The nanobody covered a patch of beta strands near the N-terminus of its target, large ribosomal subunit protein bL21 from Fokinia. The patch offered greasy side chains, a lysine, and exposed backbone available for hydrogen bonding. Everything said here about structures and binding outcomes came from computation, not measurement.

Target sequence: MFAVISEGAKQYLVSLGSVIKIERVNQNVGEKFECSNVIICSDGNESSMRKGKVVCEVTEHAKDDKILIFKKRRRHTYRRLRGHRQCVSFVKVVDIVLH

Starting nanobody: QVQLQESGGGLVQAGGSLRLSCAASERTDSINMMGWFRQGPGKEREFAAAIFLIGSLPYYADSVKGRFTISRDNDKNTVYLQMNSLKPDDTAVYYCAAGTNNIIDEIPKEAMYDYWGQGTQVTVSS

Backbone model:
């Protein structure tokens, strides 16, 4: 069973347990929400296009950088030279319901 | 650290078939797809085929659609590329690639693949 959802003008292929990185959502870590734009769902057995509902749970909020993670660069310079990085949320698909 | 190992390349006559394998040394939870790119003589590397590990959903470049079949093992760590009806234009080094991408429109983009194999030569003679 899988679904295609649209977030931030991108189409994601997901199944139960998939984790995706999207633009930051307002929900707190641990909160669930319905994805706003479900393009299709499939039960995998019959290859049919169907409407459905996808429920996600926020697992983490973070900044998208190409983060370089911890670089050897000096922290002082790192702190001063930044424009804002994109805020992102990691969300896990916790339910897919076919209609 | 994921390492990809290709096998199955070689010399084959036009119209023949060949099956490539790619084994990942381990699976991380973040790998969502595996696939194949190829680079022919004097050409840039191009997308050939990929499969999402979730749902085993295949995706093909137009140039190989109908002739190549990508599949995966039940244990999830190995993908195969069955290449049928081979043509001299299919001669290339075939690279296995794996990545975290699950964005459908970005499947053909090299930048979406984090791990690459060393490549295996496929030569199709006339």

Residues are numbered sequentially along each chain, not by an antibody scheme. In the binder's CDR2 loop, Phe52 and Leu57 rested on target Leu13, and Ile54 on target Ser15. In CDR3, Asn102 hydrogen-bonded to the backbone of target Leu13, while Ile103 lay against target Lys10 and Tyr12. Ile104 packed against target Val4 and Leu13 and shared a backbone hydrogen bond with target Gln11. This sequence was the first working design, and each step tested two binder mutations against the best design so far.

## Step 1: Positions 54 and 57

With isoleucine 54 to phenylalanine and leucine 57 to alanine, predicted engagement with the target faded. Ile54 had touched target Ser15, and Leu57 target Leu13. The variant had no dependable pose, so its contacts were unknown, but one side chain may have grown too bulky or the other too short.

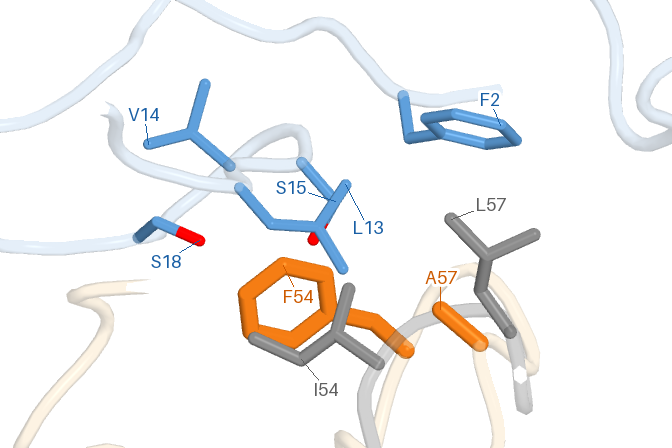
Isoleucine 54 to phenylalanine and leucine 57 to alanine near target Leu13 and Ser15, with old side chains gray, new ones orange and target residues blue. These views use one predicted model apiece and draw its polar contacts as dashes; a bond that most other predictions lack is treated as absent in the text.

## Step 2: Positions 102 and 103

The predicted effect of asparagine 102 to leucine and isoleucine 103 to asparagine was a reduction in binding. The variant could not be placed reliably. Leucine's side chain cannot hydrogen-bond to target Leu13 as Asn102's could, and asparagine offered less nonpolar surface to target Lys10 and Tyr12. Either loss may have mattered.

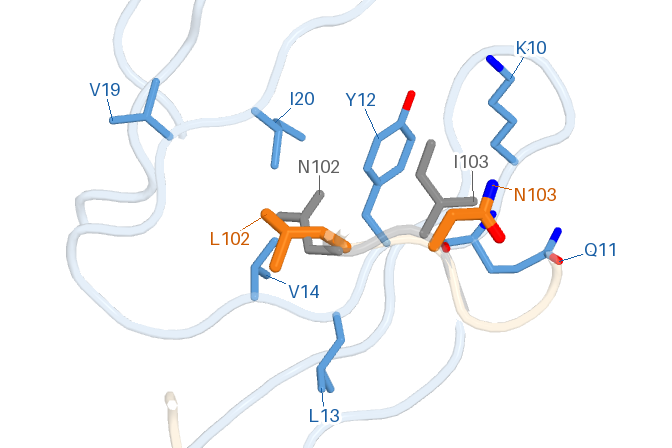
Asparagine 102 to leucine and isoleucine 103 to asparagine, laid onto the earlier pose beside target Lys10, Tyr12 and Leu13.

## Step 3: Positions 102 and 103

Carrying asparagine 102 to leucine and isoleucine 103 to glycine, the binder was expected to attach less firmly. Its position was again uncertain. Glycine left no side chain to meet target Lys10 and Tyr12 and may have loosened the loop, though Leu102, shared with the previous step, could have explained both results.

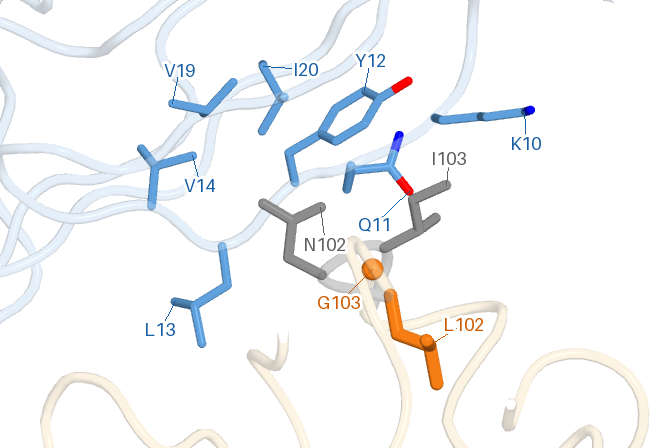
Asparagine 102 to leucine and isoleucine 103 to glycine, laid onto the earlier pose near target Lys10, Tyr12 and Leu13.

## Step 4: Positions 54 and 104

For isoleucine 54 to valine and isoleucine 104 to arginine, the computed change in binding was a decrease. No clear arrangement emerged. Valine shortened the side chain facing target Ser15, while arginine put a charge where Ile104 had met target Val4 and Leu13, probably a poor match for those hydrocarbon side chains.

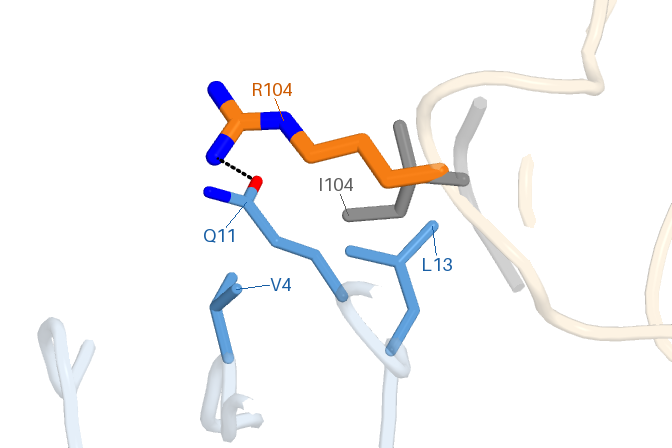
Isoleucine 104 to arginine beside target Val4, Gln11 and Leu13.

## Step 5: Positions 57 and 102

The model suggested that leucine 57 to aspartate and asparagine 102 to serine left affinity much lower. Both original residues had contacted target Leu13, and the variant found no convincing pose. Aspartate is costly to shield from water beside a leucine, and serine may have been too short to reproduce asparagine's hydrogen bonding.

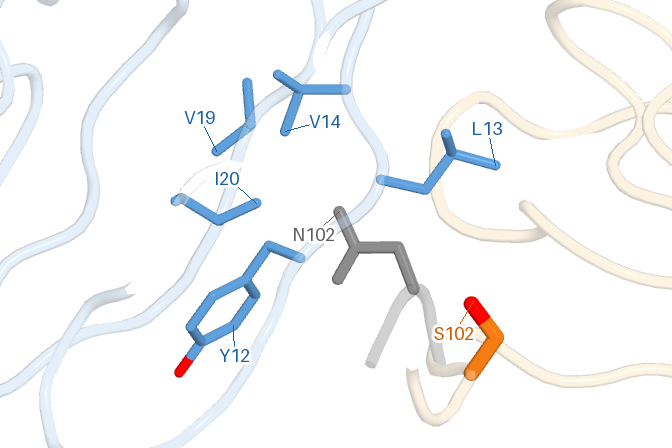
Asparagine 102 to serine, laid onto the earlier pose near target Tyr12, Leu13 and Val14.

## Step 6: Positions 52 and 106

After phenylalanine 52 to tryptophan and glutamate 106 to glutamine, modelled engagement weakened. Phe52 had leaned on target Leu13, and Glu106 had only grazed target Lys10. With the new placement unresolved, crowding by the larger ring and loss of charge attraction to the lysine both remained possible causes.

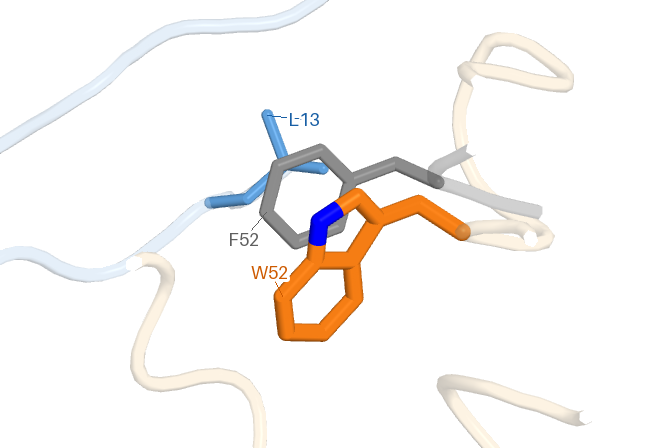
Phenylalanine 52 to tryptophan next to target Leu13.

## Step 7: Positions 54 and 103

Judged against the working design, isoleucine 54 to glutamine and isoleucine 103 to asparagine reduced predicted binding. The isoleucines had packed against target Ser15 and against target Lys10 and Tyr12, respectively. No trustworthy contacts could be read for the amides, which may have paid for leaving water without finding hydrogen-bond partners.

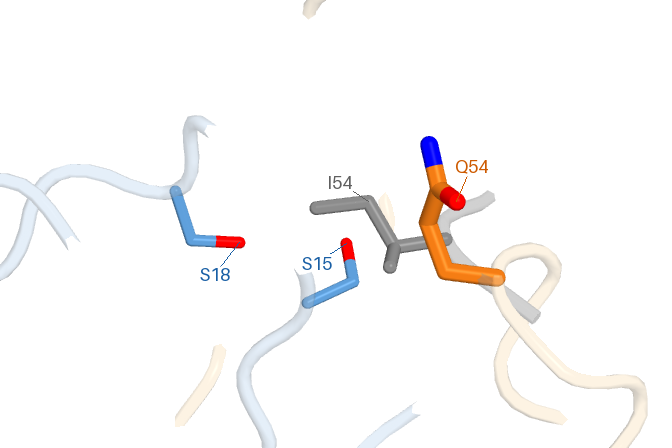
Isoleucine 54 to glutamine near target Ser15 and Ser18.

## Step 8: Positions 52 and 104

With phenylalanine 52 to leucine and isoleucine 104 to methionine, the binder was predicted to hold less firmly. Both original side chains had pressed on target Leu13, and the variant's pose was uncertain. The replacements were still hydrophobic, so shape probably mattered too: leucine lacks the flat ring, and methionine is more flexible than isoleucine.

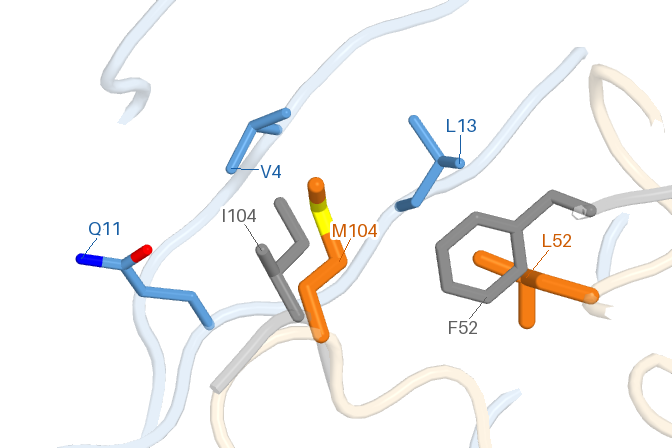
Phenylalanine 52 to leucine and isoleucine 104 to methionine around target Val4, Gln11 and Leu13.

## Step 9: Positions 57 and 102

Leucine 57 to isoleucine and asparagine 102 to glutamate gave a large decrease in computed binding. The model could not settle the variant on the target. Isoleucine shifted the branch point of a side chain that had touched target Leu13. Glutamate's side chain normally cannot donate a hydrogen bond, a possible handicap facing that residue's backbone.

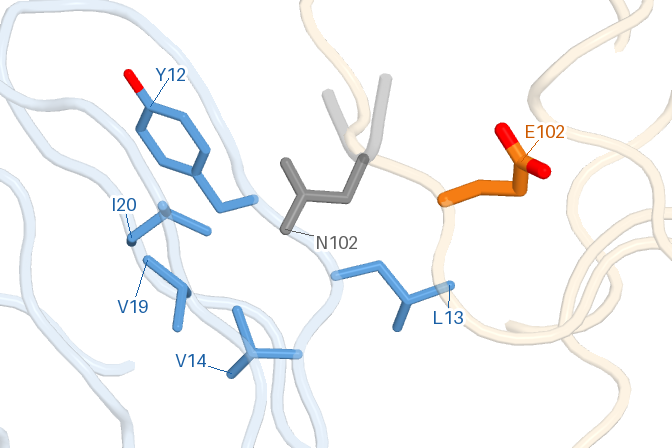
Asparagine 102 to glutamate near target Tyr12, Leu13 and Ile20.

## Step 10: Positions 57 and 104

According to the model, leucine 57 to histidine and isoleucine 104 to tryptophan lowered affinity. Rings replaced two aliphatic side chains that had flanked target Leu13, and no reliable pose resulted. Histidine may have been too polar there, or tryptophan too large for the space beside target Val4.

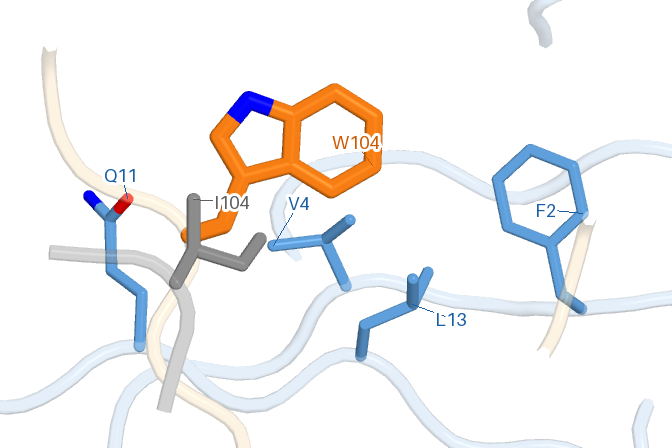
Isoleucine 104 to tryptophan among target Phe2, Val4, Gln11 and Leu13.

## Step 11: Positions 52 and 105

With phenylalanine 52 to lysine and aspartate 105 to serine, predicted engagement fell sharply. Phe52 had covered part of target Leu13, whereas Asp105 had merely brushed target Gln11. Swapping a packed ring for a charge seemed the likelier cause, but the variant's placement was too doubtful to tell. The starting sequence remained the working design.

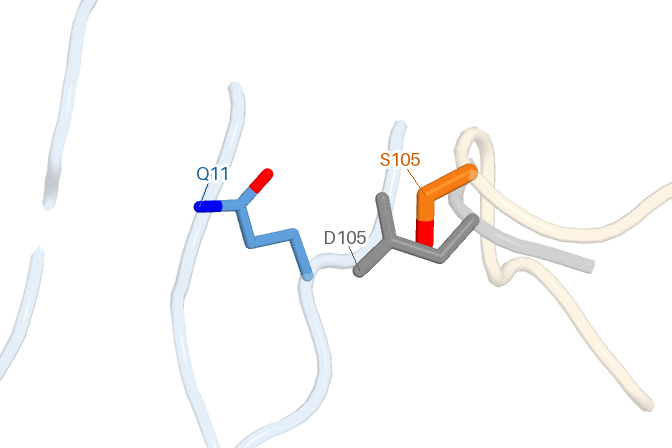
Aspartate 105 to serine beside target Gln11.

## Step 12: Positions 102 and 103

The predicted effect of asparagine 102 to histidine and isoleucine 103 to valine was a large improvement in binding. His102 kept both kinds of hydrogen bond to target Leu13, including the backbone-to-backbone one, and added packing against target Ile20. Val103 still met target Lys10 and Tyr12, and binder Glu106 now formed a salt bridge with Lys10.

Histidine can donate a hydrogen bond, as asparagine does, while also presenting a ring for packing, which may have suited this site. Valine retained the beta branching that favors an extended backbone. Neither mutation was tested alone, and both were carried into the working design.

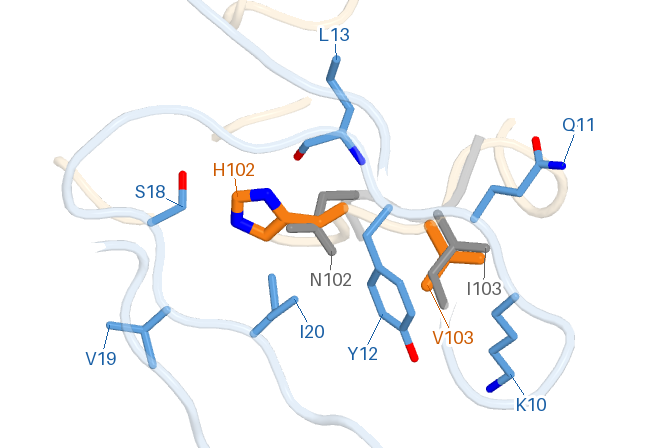
Asparagine 102 to histidine and isoleucine 103 to valine near target Lys10, Tyr12, Leu13 and Ile20.

## Step 13: Positions 32 and 102

Bearing asparagine 32 to alanine and histidine 102 to leucine, the binder was expected to attach far less firmly. Asn32, in CDR1, had made only glancing contact with target Leu13, while His102 had bonded to it and packed against target Ile20. As with the earlier Leu102 variants, no credible pose emerged, hinting that hydrophobic bulk could not replace side-chain hydrogen bonding.

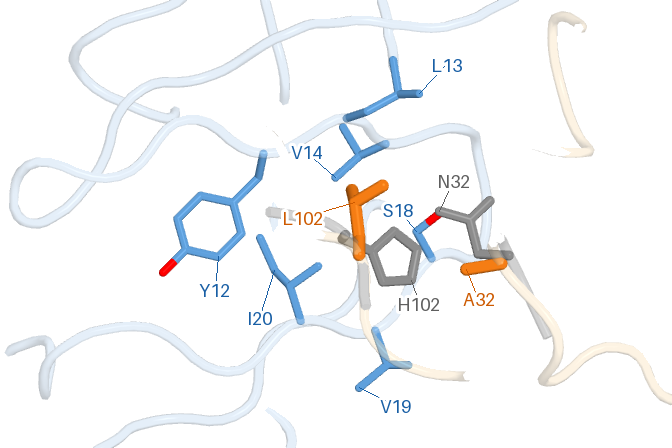
Asparagine 32 to alanine and histidine 102 to leucine, laid onto the earlier pose near target Leu13 and Ile20.

## Step 14: Positions 109 and 111

For lysine 109 to tyrosine and alanine 111 to glutamate, the computed change in binding was an increase. Neither original CDR3 residue had touched the target consistently. Tyr109 now packed against Ile69 and Lys71 in a target loop, while Glu111 remained without a stable partner.

A tyrosine ring can lie against both an isoleucine and the hydrocarbon stem of a lysine, and removing Lys109 may also have eased repulsion from this basic stretch. The contacts pointed to the tyrosine, although glutamate's charge could have helped from a distance. Both mutations joined the working design.

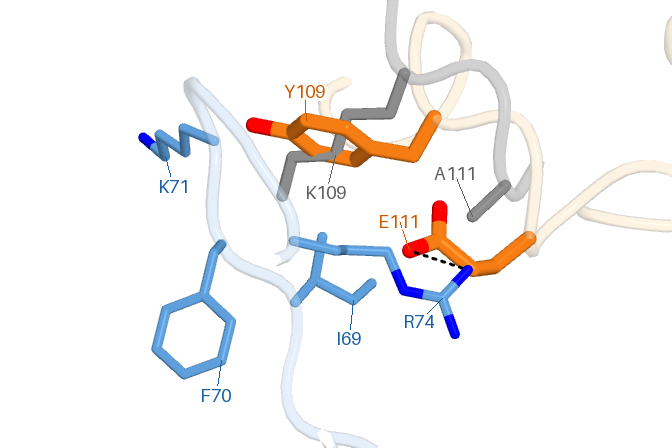
Lysine 109 to tyrosine and alanine 111 to glutamate near target Ile69, Phe70, Lys71 and Arg74.

## Step 15: Positions 55 and 112

The model suggested that glycine 55 to isoleucine and methionine 112 to leucine left affinity far lower. Gly55 and Met112 had only skimmed target Phe2 and Ile69, respectively. Ile55 packed against target Phe2 and Leu13, and Leu112 against Ile69, but binder Ile54 lost the contact it had by then with Phe2. The new contacts may have come at the cost of distorting CDR2, since glycine permits backbone angles that other residues resist.

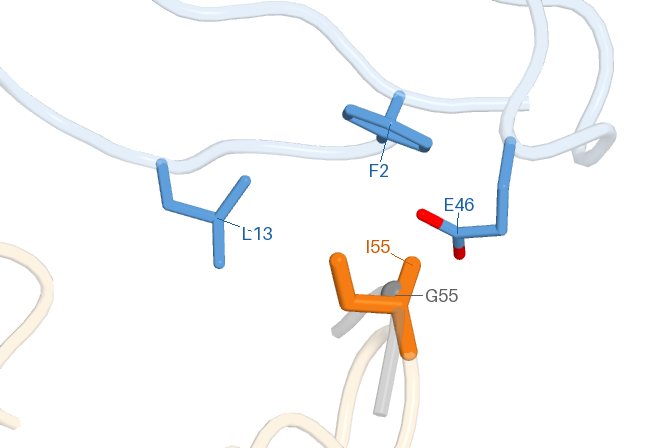
Glycine 55 to isoleucine near target Phe2, Leu13 and Glu46.

## Step 16: Positions 109 and 111

After tyrosine 109 to leucine and glutamate 111 to alanine, modelled engagement faded greatly. Leu109 did not maintain tyrosine's packing against target Ile69 and Lys71, perhaps lacking its reach and flat face. Position 111 had no lasting contact in either form, though losing its negative charge may have contributed.

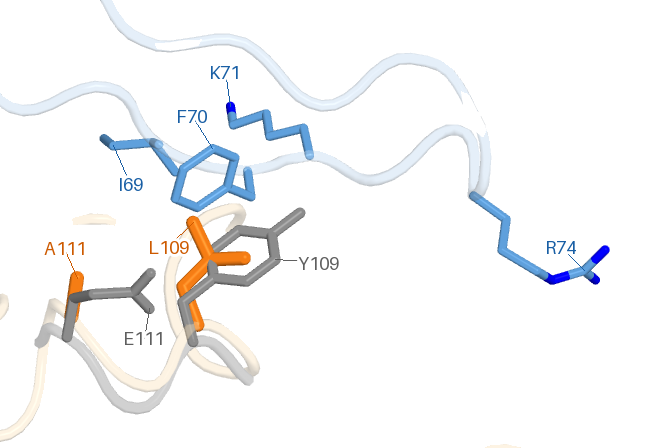
Tyrosine 109 to leucine and glutamate 111 to alanine near target Ile69, Lys71 and Arg74.

## Step 17: Positions 54 and 109

Measured against the working design in the model, isoleucine 54 to leucine and tyrosine 109 to leucine greatly reduced predicted binding. Ile54 had spanned target Phe2, Leu13, Val14 and Ser15, but Leu54 kept only Ser15, and binder Ile104 lost its packing against Leu13. Leu109 again failed to hold the target loop, this time with Glu111 present. At position 54, even an isomer seemed to fit differently.

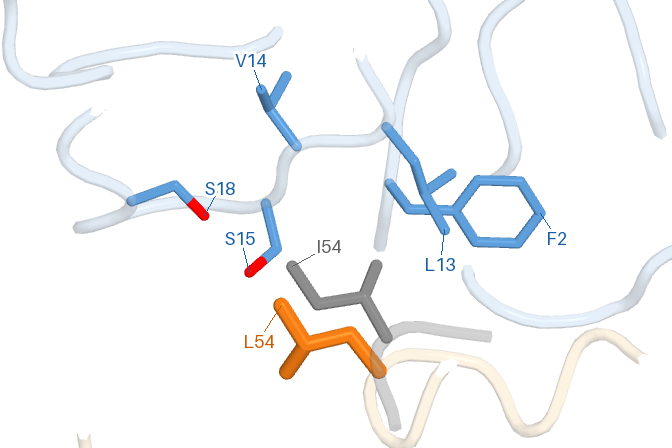
Isoleucine 54 to leucine beside target Phe2, Leu13, Val14 and Ser15.

## Step 18: Positions 102 and 111

Carrying histidine 102 to tyrosine and glutamate 111 to glutamine, the binder was predicted to attach much less firmly. It could not be positioned with confidence. Tyrosine's longer side chain may have been unable to pack against target Ile20 while bonding to target Leu13, as histidine had. Glutamine removed a charge from a position with no regular target contact.

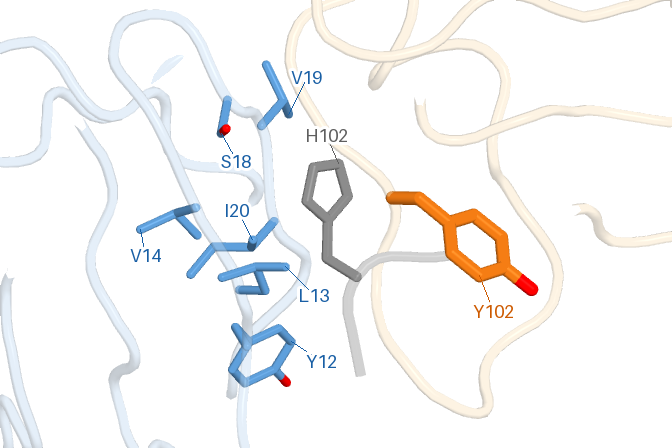
Histidine 102 to tyrosine near target Leu13, Val19 and Ile20.

## Step 19: Positions 55 and 112

Glycine 55 to leucine and methionine 112 to isoleucine produced a large decrease in computed binding. Leu55 packed against target Phe2 and Leu13, but binder Ile54 lost Phe2 and binder Leu57 lost Leu13. Ile112 did not keep even methionine's faint contact with target Ile69. As in step 15, a large side chain at 55 appeared to displace its neighbors.

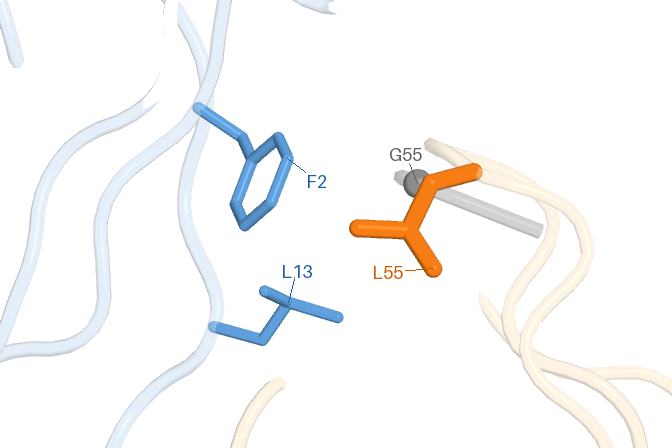
Glycine 55 to leucine beside target Phe2 and Leu13.

## The final design

The best design came from step 14 and carried asparagine 102 to histidine, isoleucine 103 to valine, lysine 109 to tyrosine and alanine 111 to glutamate. It was predicted to bind far better than the starting nanobody, with moderate confidence in its interface.

Final sequence: QVQLQESGGGLVQAGGSLRLSCAASERTDSINMMGWFRQGPGKEREFAAAIFLIGSLPYYADSVKGRFTISRDNDKNTVYLQMNSLKPDDTAVYYCAAGTNHVIDEIPYEEMYDYWGQGTQVTVSS

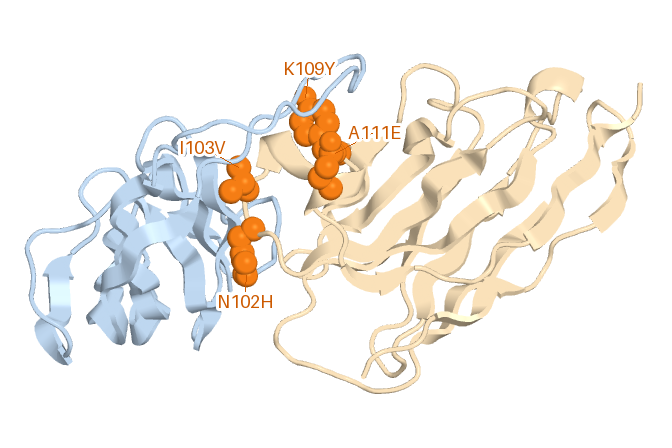
The whole final complex, with the target pale blue, the binder pale orange and the side chains that differ from the start as orange spheres.

Because mutations always came in pairs, the preferences at individual positions were inferences. The predictions favored a binder that enclosed target Leu13 with closely fitted hydrophobic side chains: Phe52, Ile54, Leu57 and Ile104, with Gly55 leaving them room. They favored backbone hydrogen bonds from binder positions 102 and 104 to target Leu13 and Gln11, with histidine at 102 also reaching target Ile20. Around this core, they favored a small branched residue at 103 against target Lys10 and Tyr12, an acidic residue at 106 for Lys10, and tyrosine at 109 against target Ile69 and Lys71.

The predictions disfavored variants with charged, polar, oversized or merely reshaped side chains in the hydrophobic cluster, as well as those with leucine, serine, glutamate or tyrosine at 102, or leucine at 109. They also disfavored those with bulk at 55, where new contacts came with the loss of established ones.